# Side-chain preferences at a minibinder's interface with a tRNA-modifying enzyme

The target was tRNA (5-methoxyuridine) 34 synthase from Salmonella enterica, possibly only one domain of it. Its site comprised a strand, helices on either side and adjoining loops.

Target sequence: MPAQITAWQREQQHGLFKQWSNAVEFLPEITPWRLDLLHSVTAESETPLSEGQLKRIDTLLRNLMPWRKGPFSLYGVNIDTEWRSDWKWDRVLPHLSDLTGRTILDVGCGSGYHLWRMIGAGAHLAVGIDPTQLFLCQFEAVRKLLGNDQRAHLLPLGIEQLPALKAFDTVFSMGVLYHRRSPLEHLCS

Starting binder, 67 residues: GFFIVFDFFDELDRENEPVVKKRKKYSIYLFDDDGNLLLKKTFTDFDEFLKFEEKFLKFLNKNFFKR

Folding the sequences together gives this model.
């Protein structure tokens, strides 16, 4: 029965997205006492969070595995990731023009680790696009733990869904390694 | 693998008037996956920038998949 196959697909899809969405929903909203986006993605409280609060945060962030881009250090909870995106950013940034005040796009941004680093480098606004629902939830989880900082956003889009956006000053394609078409054709045409 | 950065430089019309962004320079950066810079090109002519970018991306796609 085609309807039964469709129901299975819908149920599995909703179950996975529900787990991720619930993790974001149940995370505490915390405004950091100290936020370092220049050298890392690190948020600190003035006094240590309780063991119970830390265990809750750790558990909810584990429901959003796998974490690929990072690392993140959030109130003593470390998200150790498959990639050292901090080392990559530290090699890239010195070659670039000053990012201060820029509106930035990152195509294939993953969890948005580099969006936060771009803000730390002085960007006015950093927007990432990635169609992956898990990465959207990972991004929103981190943003919630950064006091719902509104300087960075992830749009769950592919590059083909963006209109030409001449408002962006700098465009990164950090995760688009096999793209055959220039993302610039969409942005500047 | 590789990744690319496009950078669009503005020129402000006037200091004491509403800012209007005008694209004056266009840069392409090519990095390896570790973040080492492999190439930087800067253009002032947008059509020349697009021609280079198109040829360059075709070259990368052809050689990128050899790995």
């Amino acid at each position: 029965m085609p309807a039964q196959i469709t129901a299975w697909q819908r149920e599995q899809q909703h179950g996975l997205f529900k787990q991720w969405s619930n993790a974001v929903e149940f995370l505490p909203e915390i405004t950091p006492w100290r936020l370092d986006l220049l050298h890392s993605v690190t948020a600190e409280s003035e006094t240590p969070l309780s063991e119970g609060q830390l265990k809750r945060i750790d558990t909810l962030l584990r429901n959003l595995m796998p974490w690929r881009k990072g690392p993140f250090s959030l109130y003593g909870v470390n998200i150790d990731t498959e990639w050292r995106s901090d080392w990559k950013w530290d090699r890239v940034l010195p070659h670039l023009s000053d990012l201060t005040g820029r509106t930035i796009l990152d195509v294939g941004c993953g969890s948005g680790y580099h969006l936060w680093r771009m803000i730390g480098a002085g960007a006015h606004l950093a927007v990432g696009i990635d169609p992956t629902q898990l990465f959207l939830c990972q991004f929103e989880a981190v943003r919630k733990l950064l006091g719902n900082d509104q300087r960075a956003h992830l749009l769950p889009l592919g590059i083909e869904q963006l209109p030409a956006l001449k408002a962006f000053d700098t465009v990164f394609s950090m995760g688009v390694l096999y793209h055959r078409r220039s993302p610039l054709e969409h942005l500047c045409s | 693998g590789f990744f690319i950065v496009f950078d669009f430089f503005d020129e402000l019309d006037r200091e004491n008037e509403p800012v209007v962004k005008k694209r004056k320079k266009y840069s392409i950066y090519l990095f390896d996956d570790d973040g080492n810079l492999l190439l930087k090109k800067t253009f002032t002519d947008f059509d020349e920038f697009l021609k280079f970018e198109e040829k360059f991306l075709k070259f990368l796609n052809k050689n990128f998949f050899k790995r």

The binder's first strand paired with the target backbone from D169 to S173. Its second strand covered target V92, H95 and L96, and its helix lay against S182, L184 and C188. Throughout, residues numbered above 67 belong to the target, and the rest to the binder.

All structures and effects came from comparing computed models, and none was measured. Each candidate was built from, and judged against, the best design so far, called the baseline.

## The rim and the paired strand

The first candidate combined N to W at position 36 with N to E at position 61. N36, in a loop, grazed R91, while helical N61 hydrogen-bonded to the H179 backbone and lay against R180. With these replacements, the binder was predicted to bind about equally well, and the baseline stood. The pose shifted, W36 settled on R91 and E61 only brushed R180, so gains and losses may have cancelled.

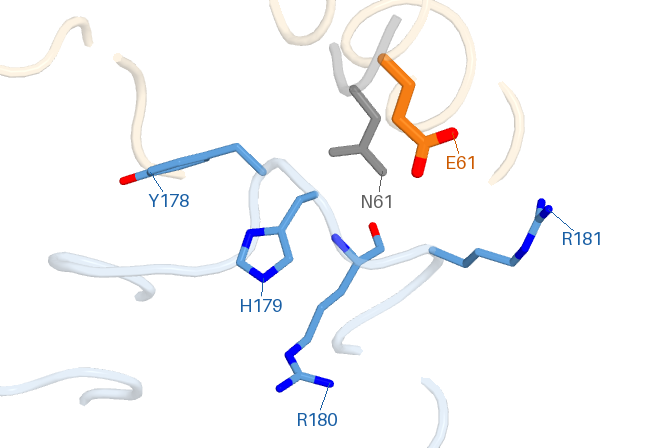
N to E at position 61 near target H179 and R180, with the old side chain gray, the new one orange and target residues blue. Throughout, dashed lines are the polar contacts of just the one model drawn; the text goes by what most predictions agree on, which may be fewer bonds.

In the first strand, I to V at position 4 accompanied D to N at position 7. I4 bonded to S173 through its backbone, and D7 made a salt bridge with R102 and a hydrogen bond to T170. The pair probably left the binder holding less tightly and was dropped. V4 kept the strand pairing, but neutral N7 only hydrogen-bonded to R102, and R23 lost its bond to the K166 backbone. Neither replacement could be blamed alone.

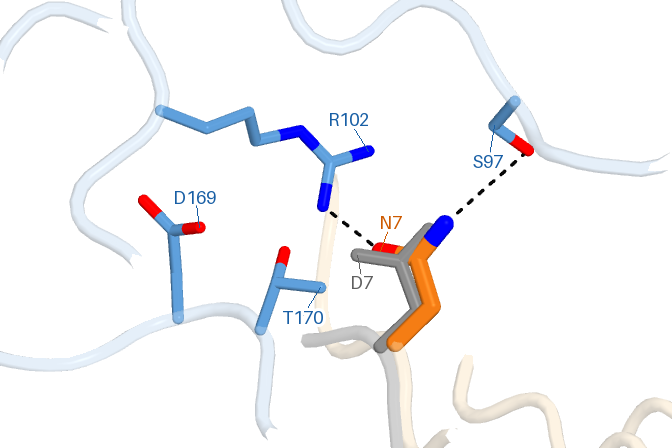
D to N at position 7, with target R102 and T170.

E to D at position 53 shortened a helix residue that hydrogen-bonded to S182 and rested on L184. So edited, the binder was expected to bind about as strongly, and the baseline remained. The pose moved and D53 made no steady contact, suggesting that the glutamate's contacts were dispensable.

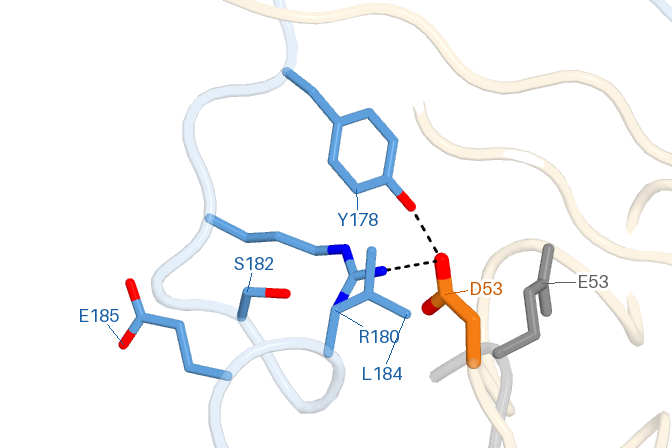
E to D at position 53, with target S182 and L184.

D to E at position 10 lengthened a strand residue lying near the like charge of D169. The computed effect was neutral, and D10 stayed. E10 had no steady target contact, and R23 lost its bond to K166; any relief of repulsion seemed to count for little.

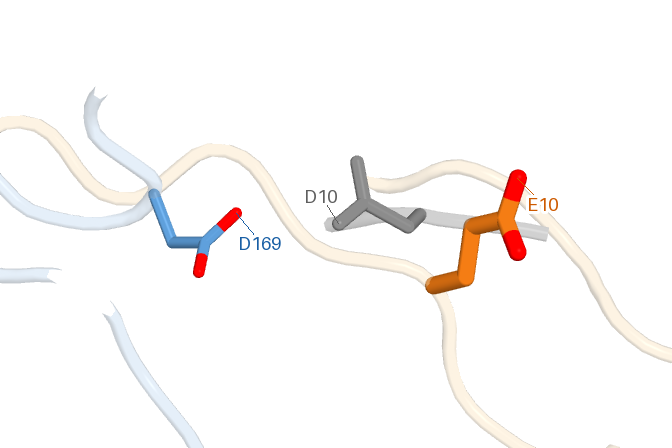
D to E at position 10, with target D169.

## The surfaces around L184 and H95

F to Y at position 6 was paired with F to Y at position 65. F6 bonded to the V171 backbone and lay against V171 and L184, while F65, in the helix, touched Y178. In the prediction, the pair helped binding, and it became the baseline. Y6 kept its contacts and reached P183, whereas Y65 had no steady partner. The extended ring may have fitted better, but neither replacement was tested alone.

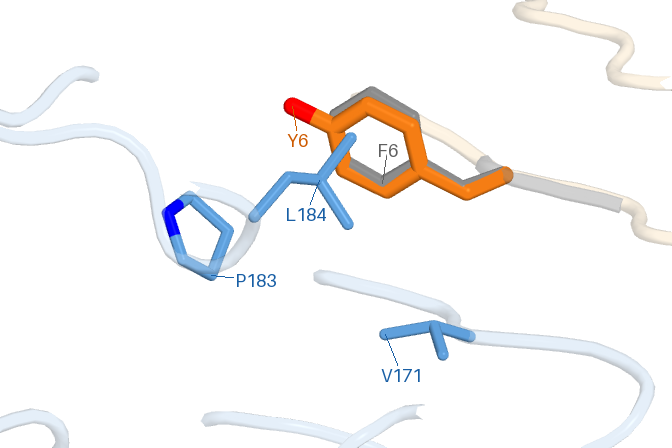
F to Y at position 6, with target V171, P183 and L184.

The binder was then altered by L to K at position 37 and L to H at position 57, whose leucines rested on H95 and S182 respectively. Its predicted grip loosened, and the pair was discarded. K37 still touched H95, and H57 met R181 and S182, but F8 left L184 and D33 lost its backbone bond to K88. A charged lysine may have suited the histidine ring less than leucine did.

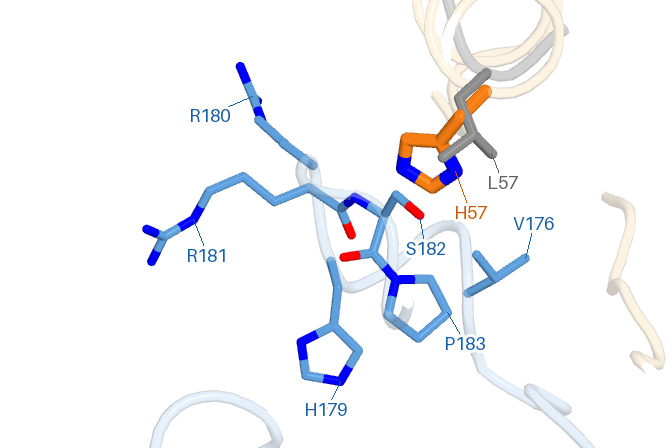
L to H at position 57, with target R181 and S182.

Another candidate joined F to D at position 31 with F to I at position 49. F31, in the second strand, covered V92, H95 and L96, and helical F49 lay on L184. The binder was predicted to bind worse, so both phenylalanines stayed. I49 still met L184, but D31 only hydrogen-bonded to H95, and Y29 left L96. Putting a charge on a largely nonpolar patch was a plausible cause, although position 49 could have contributed.

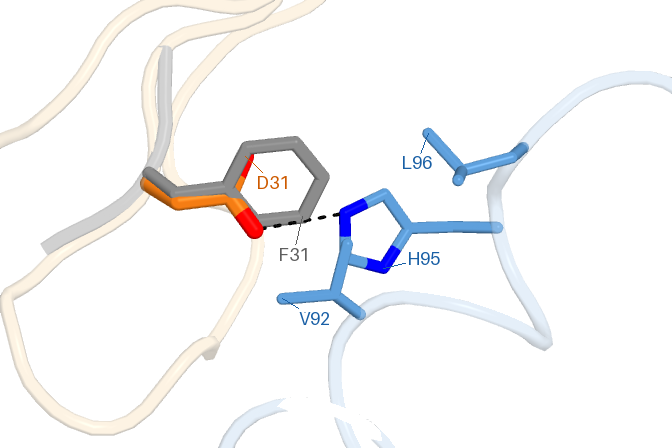
F to D at position 31, with target V92, H95 and L96.

L to H at position 57, the residue resting on S182, was also made alone. It probably left binding about as tight and was not kept. H57 touched R181 and S182 and bonded to the H179 backbone. This tolerance pointed to K37, alone or in combination, as the source of that earlier pair's decline.

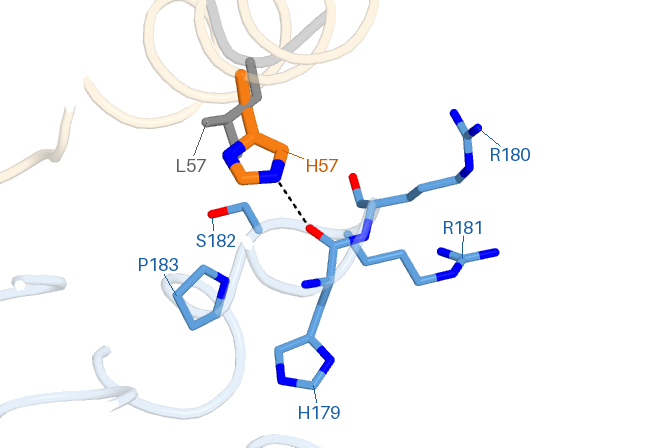
L to H at position 57, with target H179, R181 and S182.

F to V at position 31 put a small branched side chain in place of the ring covering V92, H95 and L96. This binder was expected to bind far less strongly and was set aside. No reliable pose emerged, so contacts could not be read, but valine was presumably too small to span the patch.

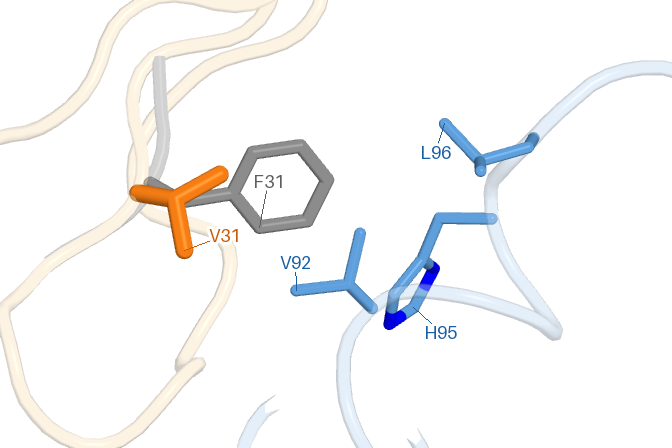
F to V at position 31, with target V92, H95 and L96.

Y to I at position 6 and F to Q at position 31 removed the ring against V171, P183 and L184 and the ring over V92, H95 and L96. The computed effect was a large reduction, and the baseline held. Again the binder's placement was uncertain. Losing F31 might have sufficed, so the effect of I6 remained unknown.

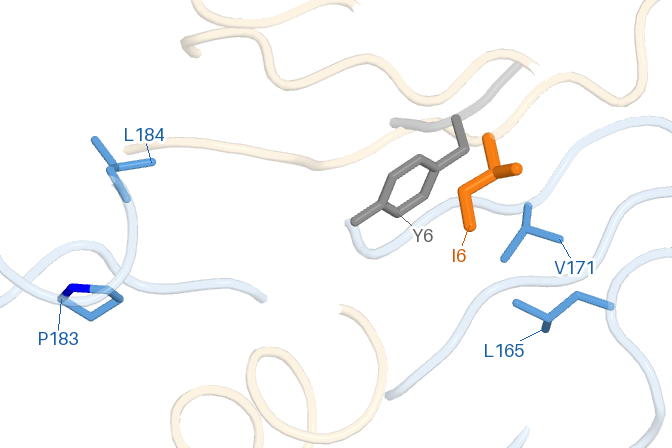
Y to I at position 6, with target V171, P183 and L184.

F to L at position 31 offered the same patch an aliphatic side chain larger than valine. In the model it hurt binding greatly, and F31 was retained. L31 reached only V92, Y29 left L96, and D33 lost its bond to K88. Hydrophobicity alone appeared insufficient: the broad, flat ring probably both covered the patch and steadied neighbouring contacts.

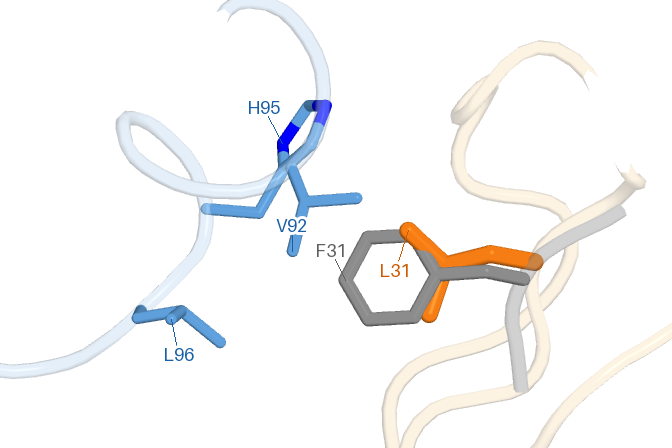
F to L at position 31, with target V92, H95 and L96.

## The S97 loop and the binder's helix

The binder was altered by D to E at position 7, where aspartate hydrogen-bonded to S97 and T170 and formed a salt bridge with R102. Its predicted grip tightened, and this candidate became the baseline. E7 gave up T170 and R102 to lie against S97, bonding to its side chain and backbone. F9 now rested on R102, and K21 and R23 formed salt bridges with D169. The longer reach probably suited the S97 loop, and the bridge to R102 was evidently not required.

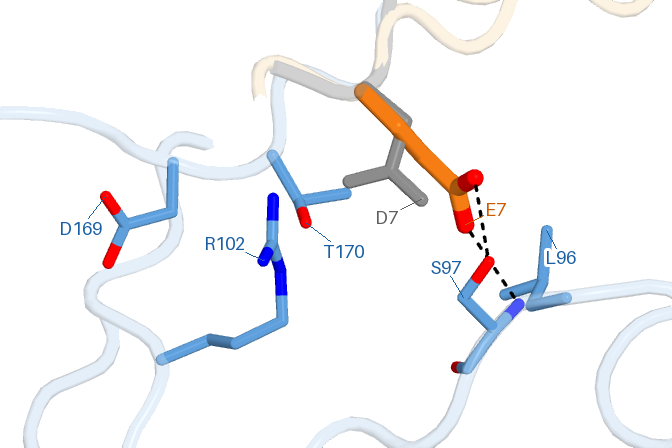
D to E at position 7, with target S97, R102 and T170.

N to R at position 61 changed a residue that by now lay against Y178. The binder was predicted to bind equally well, so N61 stayed. R61 added a hydrogen bond to the Y178 backbone while K21 lost its bridge to D169, possibly an even exchange.

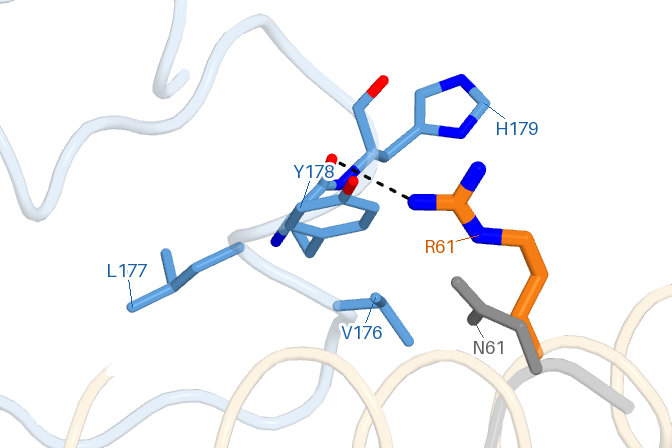
N to R at position 61, with target Y178.

E to D at position 53 was revisited on this baseline, where glutamate still contacted S182 and L184. It probably left binding just as tight and was not adopted. D53 kept L184 but lost the bond to S182, which again appeared unimportant.

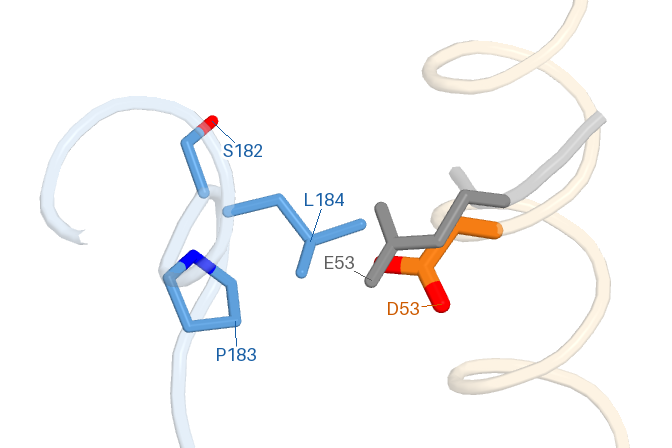
E to D at position 53, with target S182 and L184.

F to H at position 9 made the strand residue resting on S97 and R102 more polar. The binder was expected to bind about as strongly, and F9 remained. H9 hydrogen-bonded to S97, perhaps offsetting the lost packing. The bridges from K21 and R23 to D169 vanished, suggesting that they contributed little.

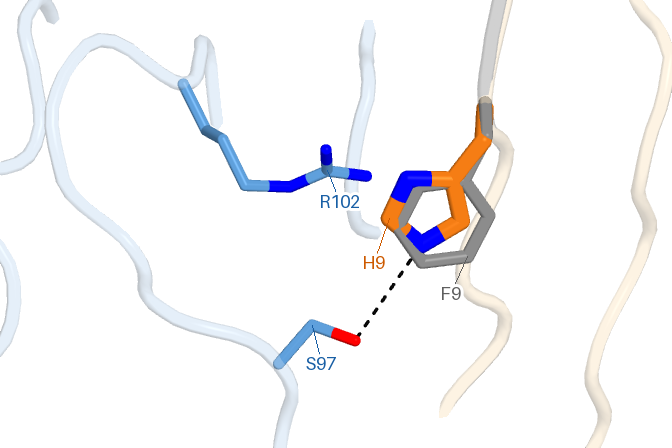
F to H at position 9, with target S97 and R102.

E to K at position 54 reversed the charge of a helix residue with no steady target contact. The computed effect was neutral, leaving the baseline unchanged. K54 found no partner either, which probably explained the indifference.

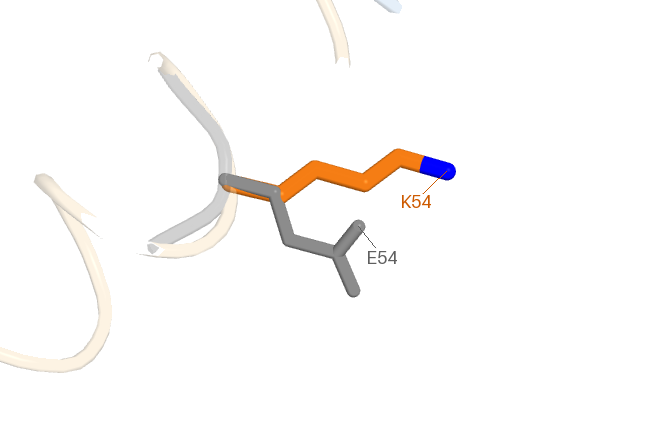
E to K at position 54, with no target residue close enough to be drawn.

## The strand end near L177

F to Y at position 2 added a hydroxyl to a ring that grazed M174. It was predicted neither to help nor to hurt binding and was not kept. Y2 merely brushed L177, apparently too peripheral to matter.

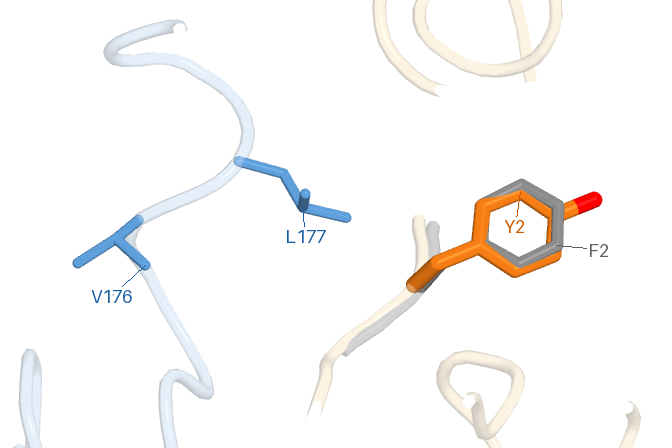
F to Y at position 2, with target V176 and L177.

The binder was altered by I to L at position 4 and F to H at position 9; I4 paired with the S173 backbone, and F9 rested on S97 and R102. Its modelled grip stayed about the same, and neither replacement was adopted. L4 kept the pairing and reached L177, while H9 bonded to S97. As H9 alone had been neutral, the added L177 contact seemed to offer little.

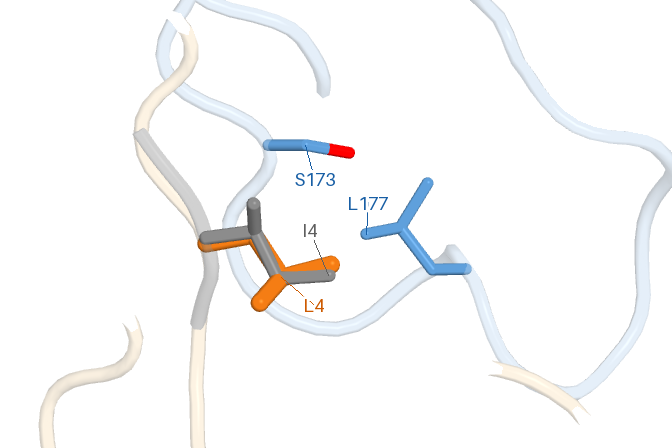
I to L at position 4, with target S173 and L177.

## The interface as a whole

The best design carried F to Y at positions 6 and 65 and D to E at position 7. It was predicted to bind far better than the starting design, with a confidently modelled interface.

Final binder: GFFIVYEFFDELDRENEPVVKKRKKYSIYLFDDDGNLLLKKTFTDFDEFLKFEEKFLKFLNKNFYKR

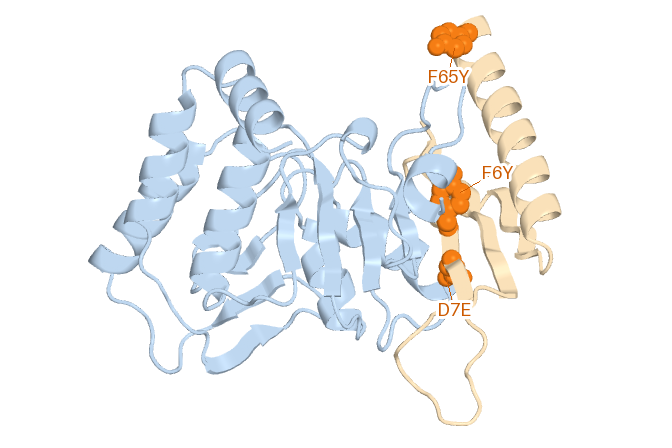
The final complex, with the target pale blue, the binder pale orange and side chains differing from the start as orange spheres.

The predictions favored a strand paired to target S173, V171 and D169 through binder positions 4, 6 and 8. They favored glutamate at position 7 against S97, and tyrosine at position 6 against V171 and L184, although the latter's benefit was never separated from that of Y65. The clearest preference was for phenylalanine at position 31, spanning V92, H95 and L96. F3 also lay on V92, and nonpolar helix residues covered L184 and C188, though their individual contributions were not established.

Positions 2, 9, 10, 53, 54, 57 and 61 tolerated the replacements tried, with no predicted gain. The predictions argued most strongly against smaller aliphatic residues at position 31. Less certainly, because each came with another replacement, they disfavored polar or charged residues there, lysine at position 37 against H95, and asparagine at position 7.